Interviewer: The target is the cell division protein ZapA from Thermosipho: MIKKRFNINGRNYIVESDSDEKILDYIEKRIKELNEKYEELSSTDERFLVMLCELIEREYYLTEKINEILKRLNDLEERSLEDRSI

The starting design is an 82-residue minibinder: SIREAVHKALEEIIQMENEVIKANEQKGWKEAAELMKKLQKVKGILAAGDLKKTIREAKKLLILIKKVHEENLKNGPKFKVN

Predicted complex (target, then binder):
């Protein structure tokens, strides 16, 4: 178990995980970045909420981008077949 | 041009693969190695000029990337707060 200390809105949280230290370092970096981004929100609950919304939005965007690329590849495949005619 | 659109799509696929591999590092490198191998195959087919085969193999790669991404969402590390 690896312990990490996260500071969010002036409060310290100790999190234990059996995750790789490299992953925990990445999480620490992202939490620090989000906490600084939303430093104008003095309510801890509100800051947590917007940080969570941003992470969920990124998750949604990644899925939607993959689907968009798949649609474009399907369209390119159809156009490639049509371009065979002379 | 279709060739230019395929190149752009492949660049975006490379970006998606990198993000998914980064998120999957804890599961070991078996899935990452498979994604990298398939990407190199797609790049090689594109370099050989076979656009139709490139599109087909790019679709297969992207479907695999999506599968790995969805597995990452389900099987992430567990956390305990003290």
């Amino acid at each position: 178990m690896i312990k990490k200390r996260f500071n969010i809105n002036g409060r310290n949280y100790i999190v234990e995980s059996d995750s790789d230290e490299k992953i925990l370092d990445y999480i620490e970096k992202r939490i620090k970045e989000l906490n600084e981004k939303y430093e104008e929100l003095s309510s801890t609950d509100e800051r947590f909420l917007v940080m969570l919304c941003e992470l969920i939005e990124r998750e949604y965007y990644l899925t939607e981008k993959i689907n968009e690329i798949l649609k474009r590849l399907n369209d390119l495949e159809e156009r490639s077949l049509e371009d065979r005619s002379i | 041009s279709i060739r230019e659109a395929v190149h752009k799509a492949l660049e975006e696929i490379i970006q998606m693969e990198n993000e998914v591999i980064k998120a999957n590092e804890q599961k070991g490198w078996k899935e990452a190695a498979e994604l990298m191998k398939k990407l190199q195959k797609v790049k090689g087919i594109l370099a050989a000029g076979d656009l139709k085969k490139t599109i087909r193999e790019a679709k297969k790669l992207l479907i695999l990337i999506k599968k790995v991404h969805e597995e990452n969402l389900k099987n992430g590390p567990k956390f305990k707060v003290n």

Where do they meet?

Designer: Binder helices 1 and 3 lie along a target helix that presents Leu62, Ile66, Ile69, Leu73 and Leu76, flanked by charged residues. The binder's tail pairs with a target strand at Ile14 and Glu16. Every structure and binding outcome here is computed, not measured.

Interviewer: What happens with K8L/E12K?

Designer: Binder Lys8 only grazes target Arg72, while Glu12 forms salt bridges with target Lys65 and Arg72 and touches Ile69. Predicted binding is reduced. Leu8 finds no steady partner, and Lys12 keeps only Ile69. Putting a positive charge beside two others probably hurts, so the starting design stays.

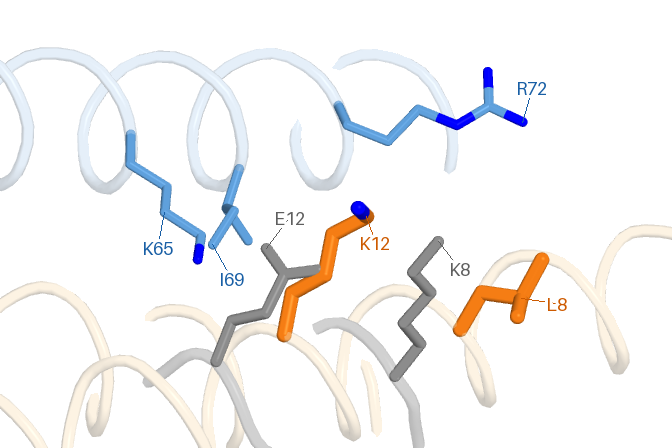
K8L/E12K near target Lys65, Ile69 and Arg72, with old side chains gray, new ones orange and target residues blue. Here and below, any dashes link polar atoms that lie close in one sampled model; the discussion ignores those that don't recur across predictions.

Interviewer: And I2T/K52R?

Designer: Binder Ile2 rests against target Arg79, and Lys52 against target Ser80. Predicted binding is essentially unchanged. Thr2 just brushes target Leu76, and Arg52 hydrogen-bonds to Ser80. The effects may be small or may cancel, and neither mutation is kept.

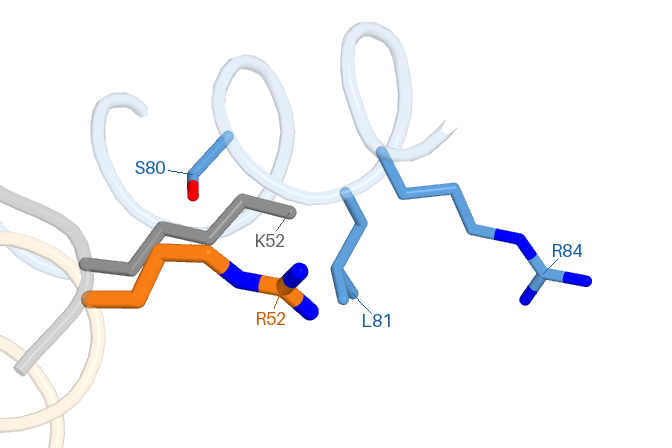
K52R beside target Ser80, Leu81 and Arg84.

Interviewer: What about A9E/I13R?

Designer: Binder Ala9 hardly reaches target Ile69, Arg72 and Leu73, and Ile13 sits on Ile69. The pair improves predicted binding and gives the best design so far. Glu9 forms a salt bridge with Arg72 and touches target Leu76, while Arg13 lies along Arg72 and Leu73. Binder Ile2 trades target Arg79 for Asp83, and binder Arg3 gains a hydrogen bond to the backbone of target Ser85. The new charge pair plausibly helps, though the mutations share the credit.

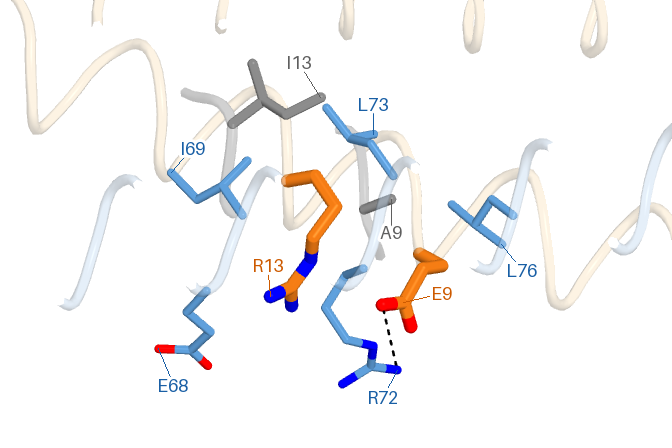
A9E/I13R near target Ile69, Arg72, Leu73 and Leu76, with the old binder laid onto the new pose.

Interviewer: Starting from that, what does I55N/L73Y do?

Designer: Binder Ile55 packs against target Leu76 and Glu77, and binder Leu73 against target Glu59. Predicted binding is sharply reduced. No reliable complex emerges, so the new contacts are unknown. A polar asparagine may suit the leucine surface poorly, but the bulky tyrosine could also contribute.

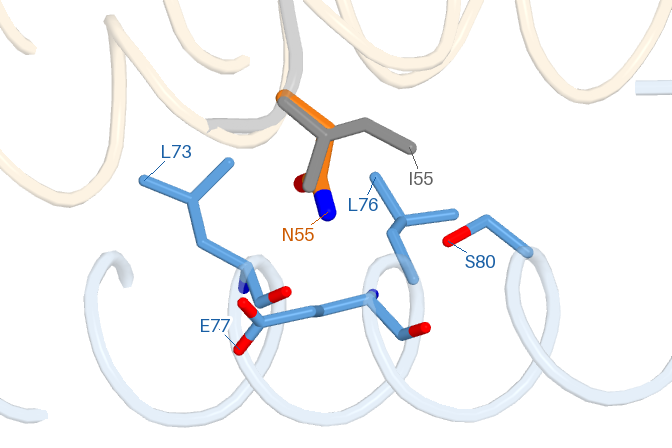
I55N near target Leu73, Leu76, Glu77 and Ser80, with the variant laid onto the earlier design's pose.

Interviewer: How does R3K/I55F fare?

Designer: Binder Arg3 holds the backbone of target Ser85, and Ile55 lies on target Leu76 and Glu77. Here predicted binding is greatly reduced. Lys3 loses the hydrogen bond. Phe55 reaches farther, to target Ser80 and Ile86, but binder Glu9 loses its salt bridge. The ring may be too large, nudging the neighboring helix out of place.

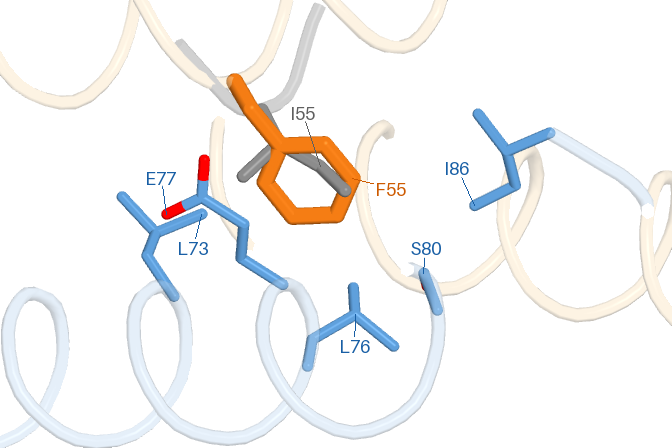
I55F among target Leu76, Glu77, Ser80 and Ile86.

Interviewer: What comes of R13I/F79Y?

Designer: Binder Arg13 lies along target Arg72 and Leu73, and Phe79 covers target Val15, Ser17, Leu24 and Ile27. The result is reduced predicted binding. Ile13 returns to target Ile69, Tyr79 loses Leu24, and binder Arg3 lets go of target Ser85. Arg13 may help position the start of helix 1, though the tyrosine's part can't be separated.

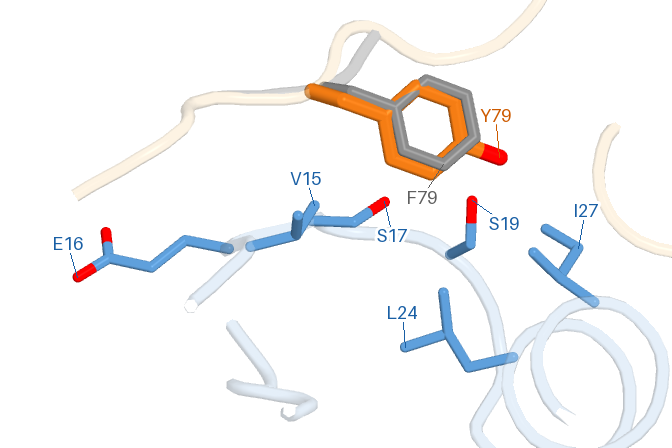
F79Y near target Val15, Ser17, Leu24 and Ile27.

Interviewer: And P77H/F79L, in the tail?

Designer: Binder Pro77 touches target Ser19, and Phe79 covers that same patch. Predicted binding stays about level. His77 adds a hydrogen bond to target Asp18, while Leu79 keeps only Val15 and Ser17. Either the gain offsets the loss or neither matters much, and the pair is set aside.

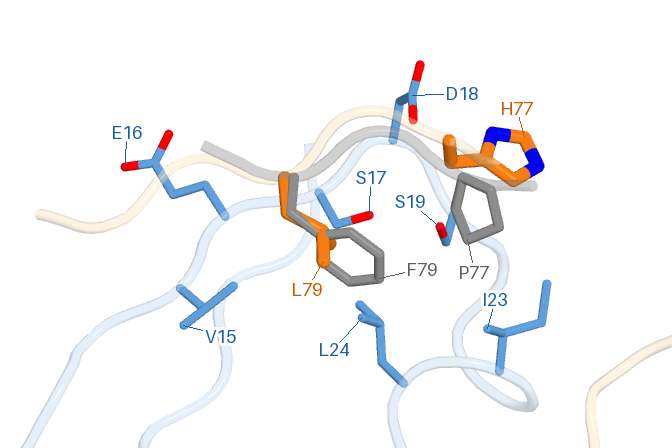
P77H/F79L near target Val15, Ser17, Asp18 and Ser19.

Interviewer: What about G28W/I55T?

Designer: Binder Gly28, in a loop, skims target Ile23, and Ile55 meets target Leu76 and Glu77. Predicted binding is reduced severely, with no dependable placement of the binder. Threonine offers less hydrophobic surface than isoleucine, and tryptophan may disturb a loop shaped around glycine. Either could be responsible.

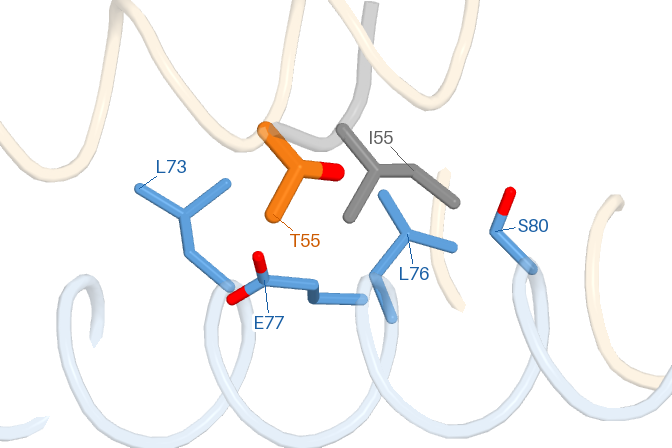
I55T near target Leu73, Leu76, Glu77 and Ser80.

Interviewer: How about R3S/I55L?

Designer: Again, binder Arg3 bonds to target Ser85, and Ile55 contacts target Leu76 and Glu77. This design has reduced predicted binding. Leu55 keeps both partners and adds target Leu73, but Ser3 has no lasting contact, and binder Ile2 and Leu51 leave target Ile86. A looser hold on the target's end seems likely. Isoleucine's shape may matter too, although no design changes position 55 alone.

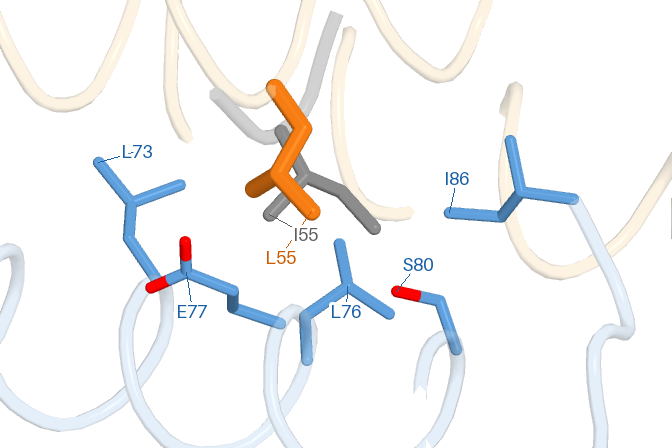
I55L among target Leu73, Leu76, Glu77 and Ile86.

Interviewer: What does R3H/K52F give?

Designer: Binder Arg3 engages target Ser85, and Lys52 lies against target Ser80 and Ile86. Predicted binding is reduced. Phe52 touches target Ser80, Leu81 and Arg84, but His3 makes no stable contact, and binder Ile2 and Val6 lose Ile86. Lysine, serine and histidine at position 3 all lose the hydrogen bond, suggesting that it needs arginine's reach and guanidinium group.

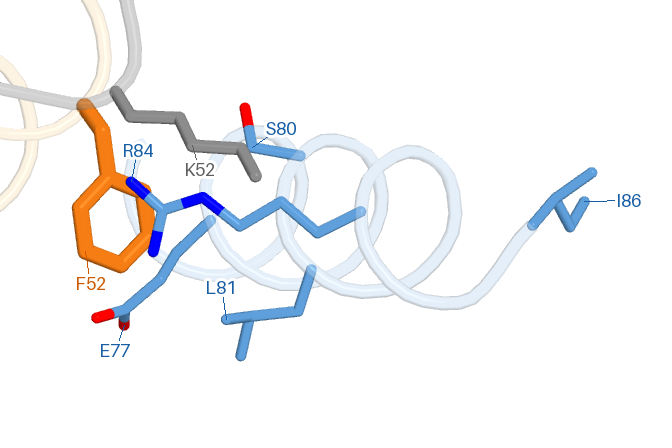
K52F near target Ser80, Leu81, Arg84 and Ile86.

Interviewer: And L73M/P77V?

Designer: Binder Leu73 leans on target Glu59, and Pro77 on target Ser19. There is no real change in predicted binding. Met73 and Val77 keep the same partners, so these positions appear to tolerate similar nonpolar side chains. The best design so far still carries only A9E/I13R.

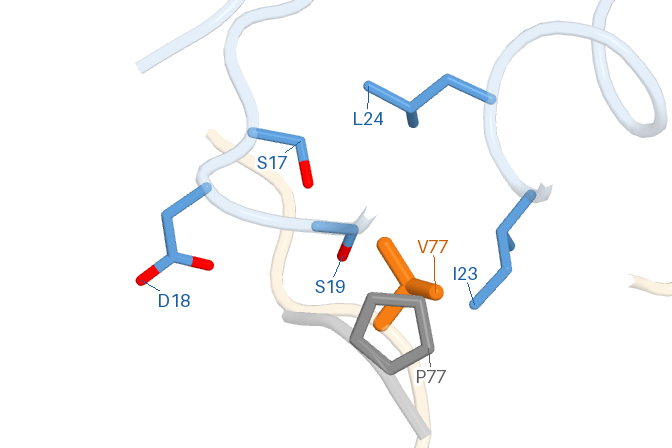
P77V near target Ser17, Asp18 and Ser19.

Interviewer: What happens with A58S/L73R?

Designer: Binder Ala58 contacts target Leu73, while the binder's own Leu73 contacts target Glu59. Together they leave predicted binding reduced. Both new residues keep those partners, but Arg73 forms no salt bridge with Glu59. Binder Arg3 loses target Ser85, and binder Leu62 loses target Leu73. Serine's hydroxyl may sit poorly against leucine, though the contacts don't settle the cause.

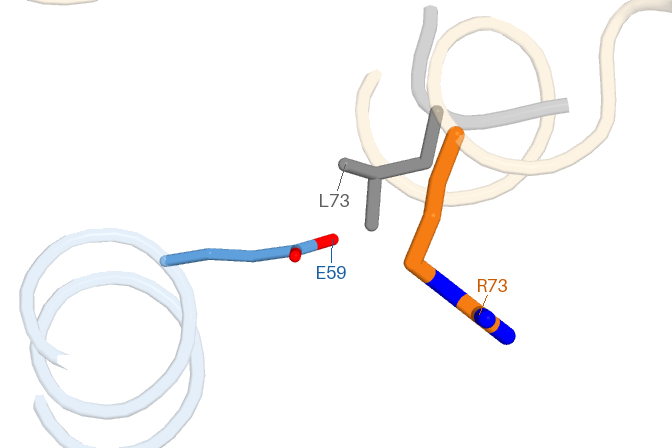
L73R beside target Glu59.

Interviewer: What about E9L/K27R?

Designer: Binder Glu9 pairs with target Arg72 and touches Leu76, and Lys27 rests on target Tyr26. Predicted binding is heavily reduced, and the binder has no trustworthy pose. Leucine cannot make the salt bridge, which seems a likelier cause than the conservative lysine-to-arginine swap.

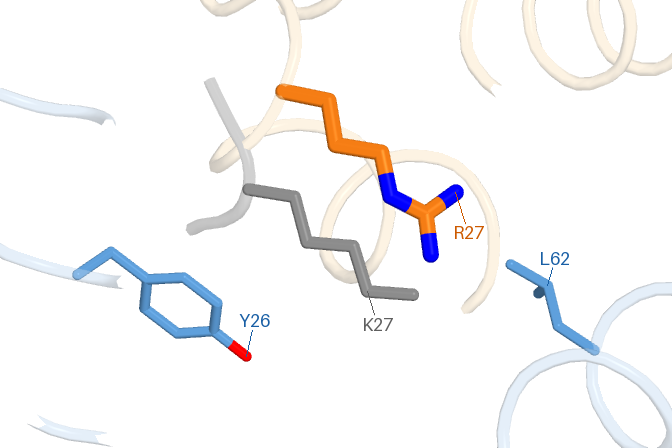
K27R near target Tyr26 and Leu62, with the variant laid onto the earlier design's pose.

Interviewer: How does L62A/F79L turn out?

Designer: Binder Leu62 touches target Ile66, Ile69, Leu70 and Leu73, and Phe79 covers the patch around target Val15. Predicted binding is improved, making this the best design so far. Ala62 keeps only Leu70 and Leu79 only Val15, while binder Ile65 gains Ile66 and His69 packs against target Thr63. The smaller alanine may let helix 3 settle more comfortably. F79L gave no gain alongside P77H, which hints at L62A without isolating it.

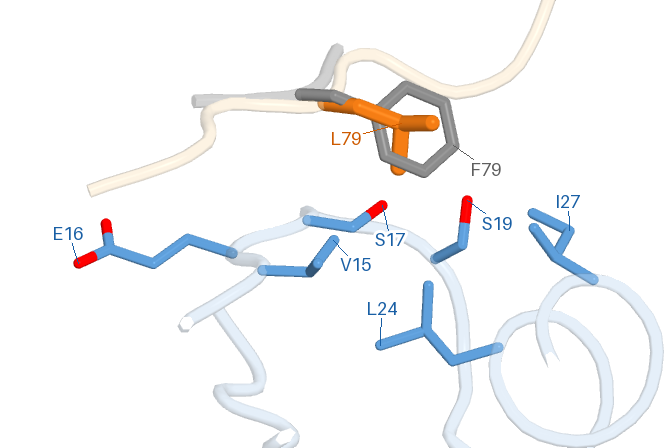
F79L near target Val15, Ser17, Leu24 and Ile27.

Interviewer: On that background, what does R13I/H69Y do?

Designer: Binder Arg13 packs along target Leu73 and Arg72, despite the nearby like charge. Binder His69 hydrogen-bonds to target Thr63 and touches Leu62 and Ile66. The pair reduces predicted binding. Tyr69 retains only Leu62, perhaps being too large for histidine's place. Ile13 shifts to target Ile69 and binder Arg3 releases target Ser85, as in the earlier R13I design, supporting a positioning role for Arg13.

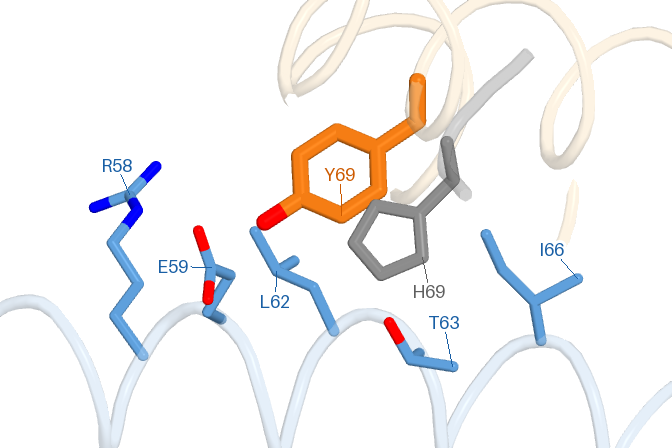
H69Y near target Glu59, Leu62, Thr63 and Ile66.

Interviewer: And E17Q/N24F?

Designer: Binder Glu17 lies on target Ile69, and Asn24 scarcely meets target Leu62. Predicted binding is improved, so both are kept. Gln17 stays on Ile69, and Phe24 packs against target Ile66. Binder Lys27 gains a salt bridge with target Glu59, Trp29 reaches target Ile23, and His69 moves its hydrogen bond from target Thr63 to Glu59. An uncharged amide and an aromatic ring probably suit these isoleucines better, though their shares are unknown.

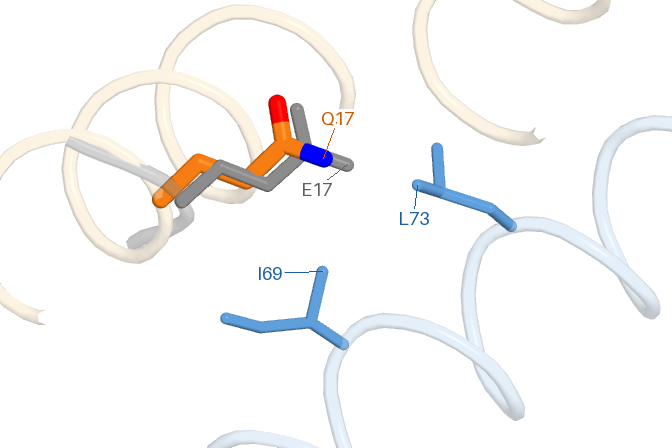
E17Q beside target Ile69 and Leu73.

Interviewer: Which design is best overall?

Designer: The one carrying A9E/I13R/E17Q/N24F/L62A/F79L. Its interface is modelled confidently, and its predicted binding is greatly improved over the start.

Its sequence is: SIREAVHKELEERIQMQNEVIKAFEQKGWKEAAELMKKLQKVKGILAAGDLKKTIREAKKLAILIKKVHEENLKNGPKLKVN

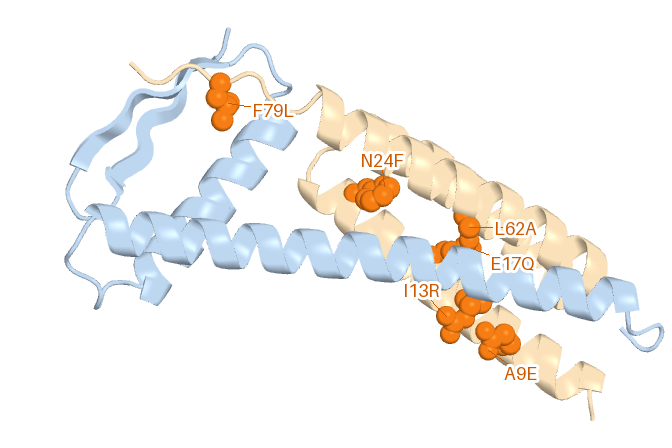
The whole final complex, with the target pale blue, the binder pale orange and side chains that differ from the start as orange spheres.

Interviewer: So what does this target want from a binder?

Designer: The predictions favor well-fitted hydrophobic cover along the target helix: binder Phe24 on target Ile66, Ile55 on Leu76, and small alanines at 58 and 62 facing Leu73 and Leu70. Around that, they favor binder Glu9 paired with target Arg72, Arg13 lying along Arg72 and Leu73, and neutral Gln17 on Ile69. Binder Arg3 holds the backbone of target Ser85, Lys27 and His69 meet target Glu59, and the tail pairs with the target strand. Binder positions 77 and 79 look more forgiving.

Since the mutations come in pairs, individual effects remain inferences. Still, the predictions argue against a positive charge at binder position 12, polar or aromatic residues at 55, tyrosine at 69, and replacing Arg3, Glu9 or Arg13. They also caution against adding bulk merely to touch more of the target, since fit appears to matter more.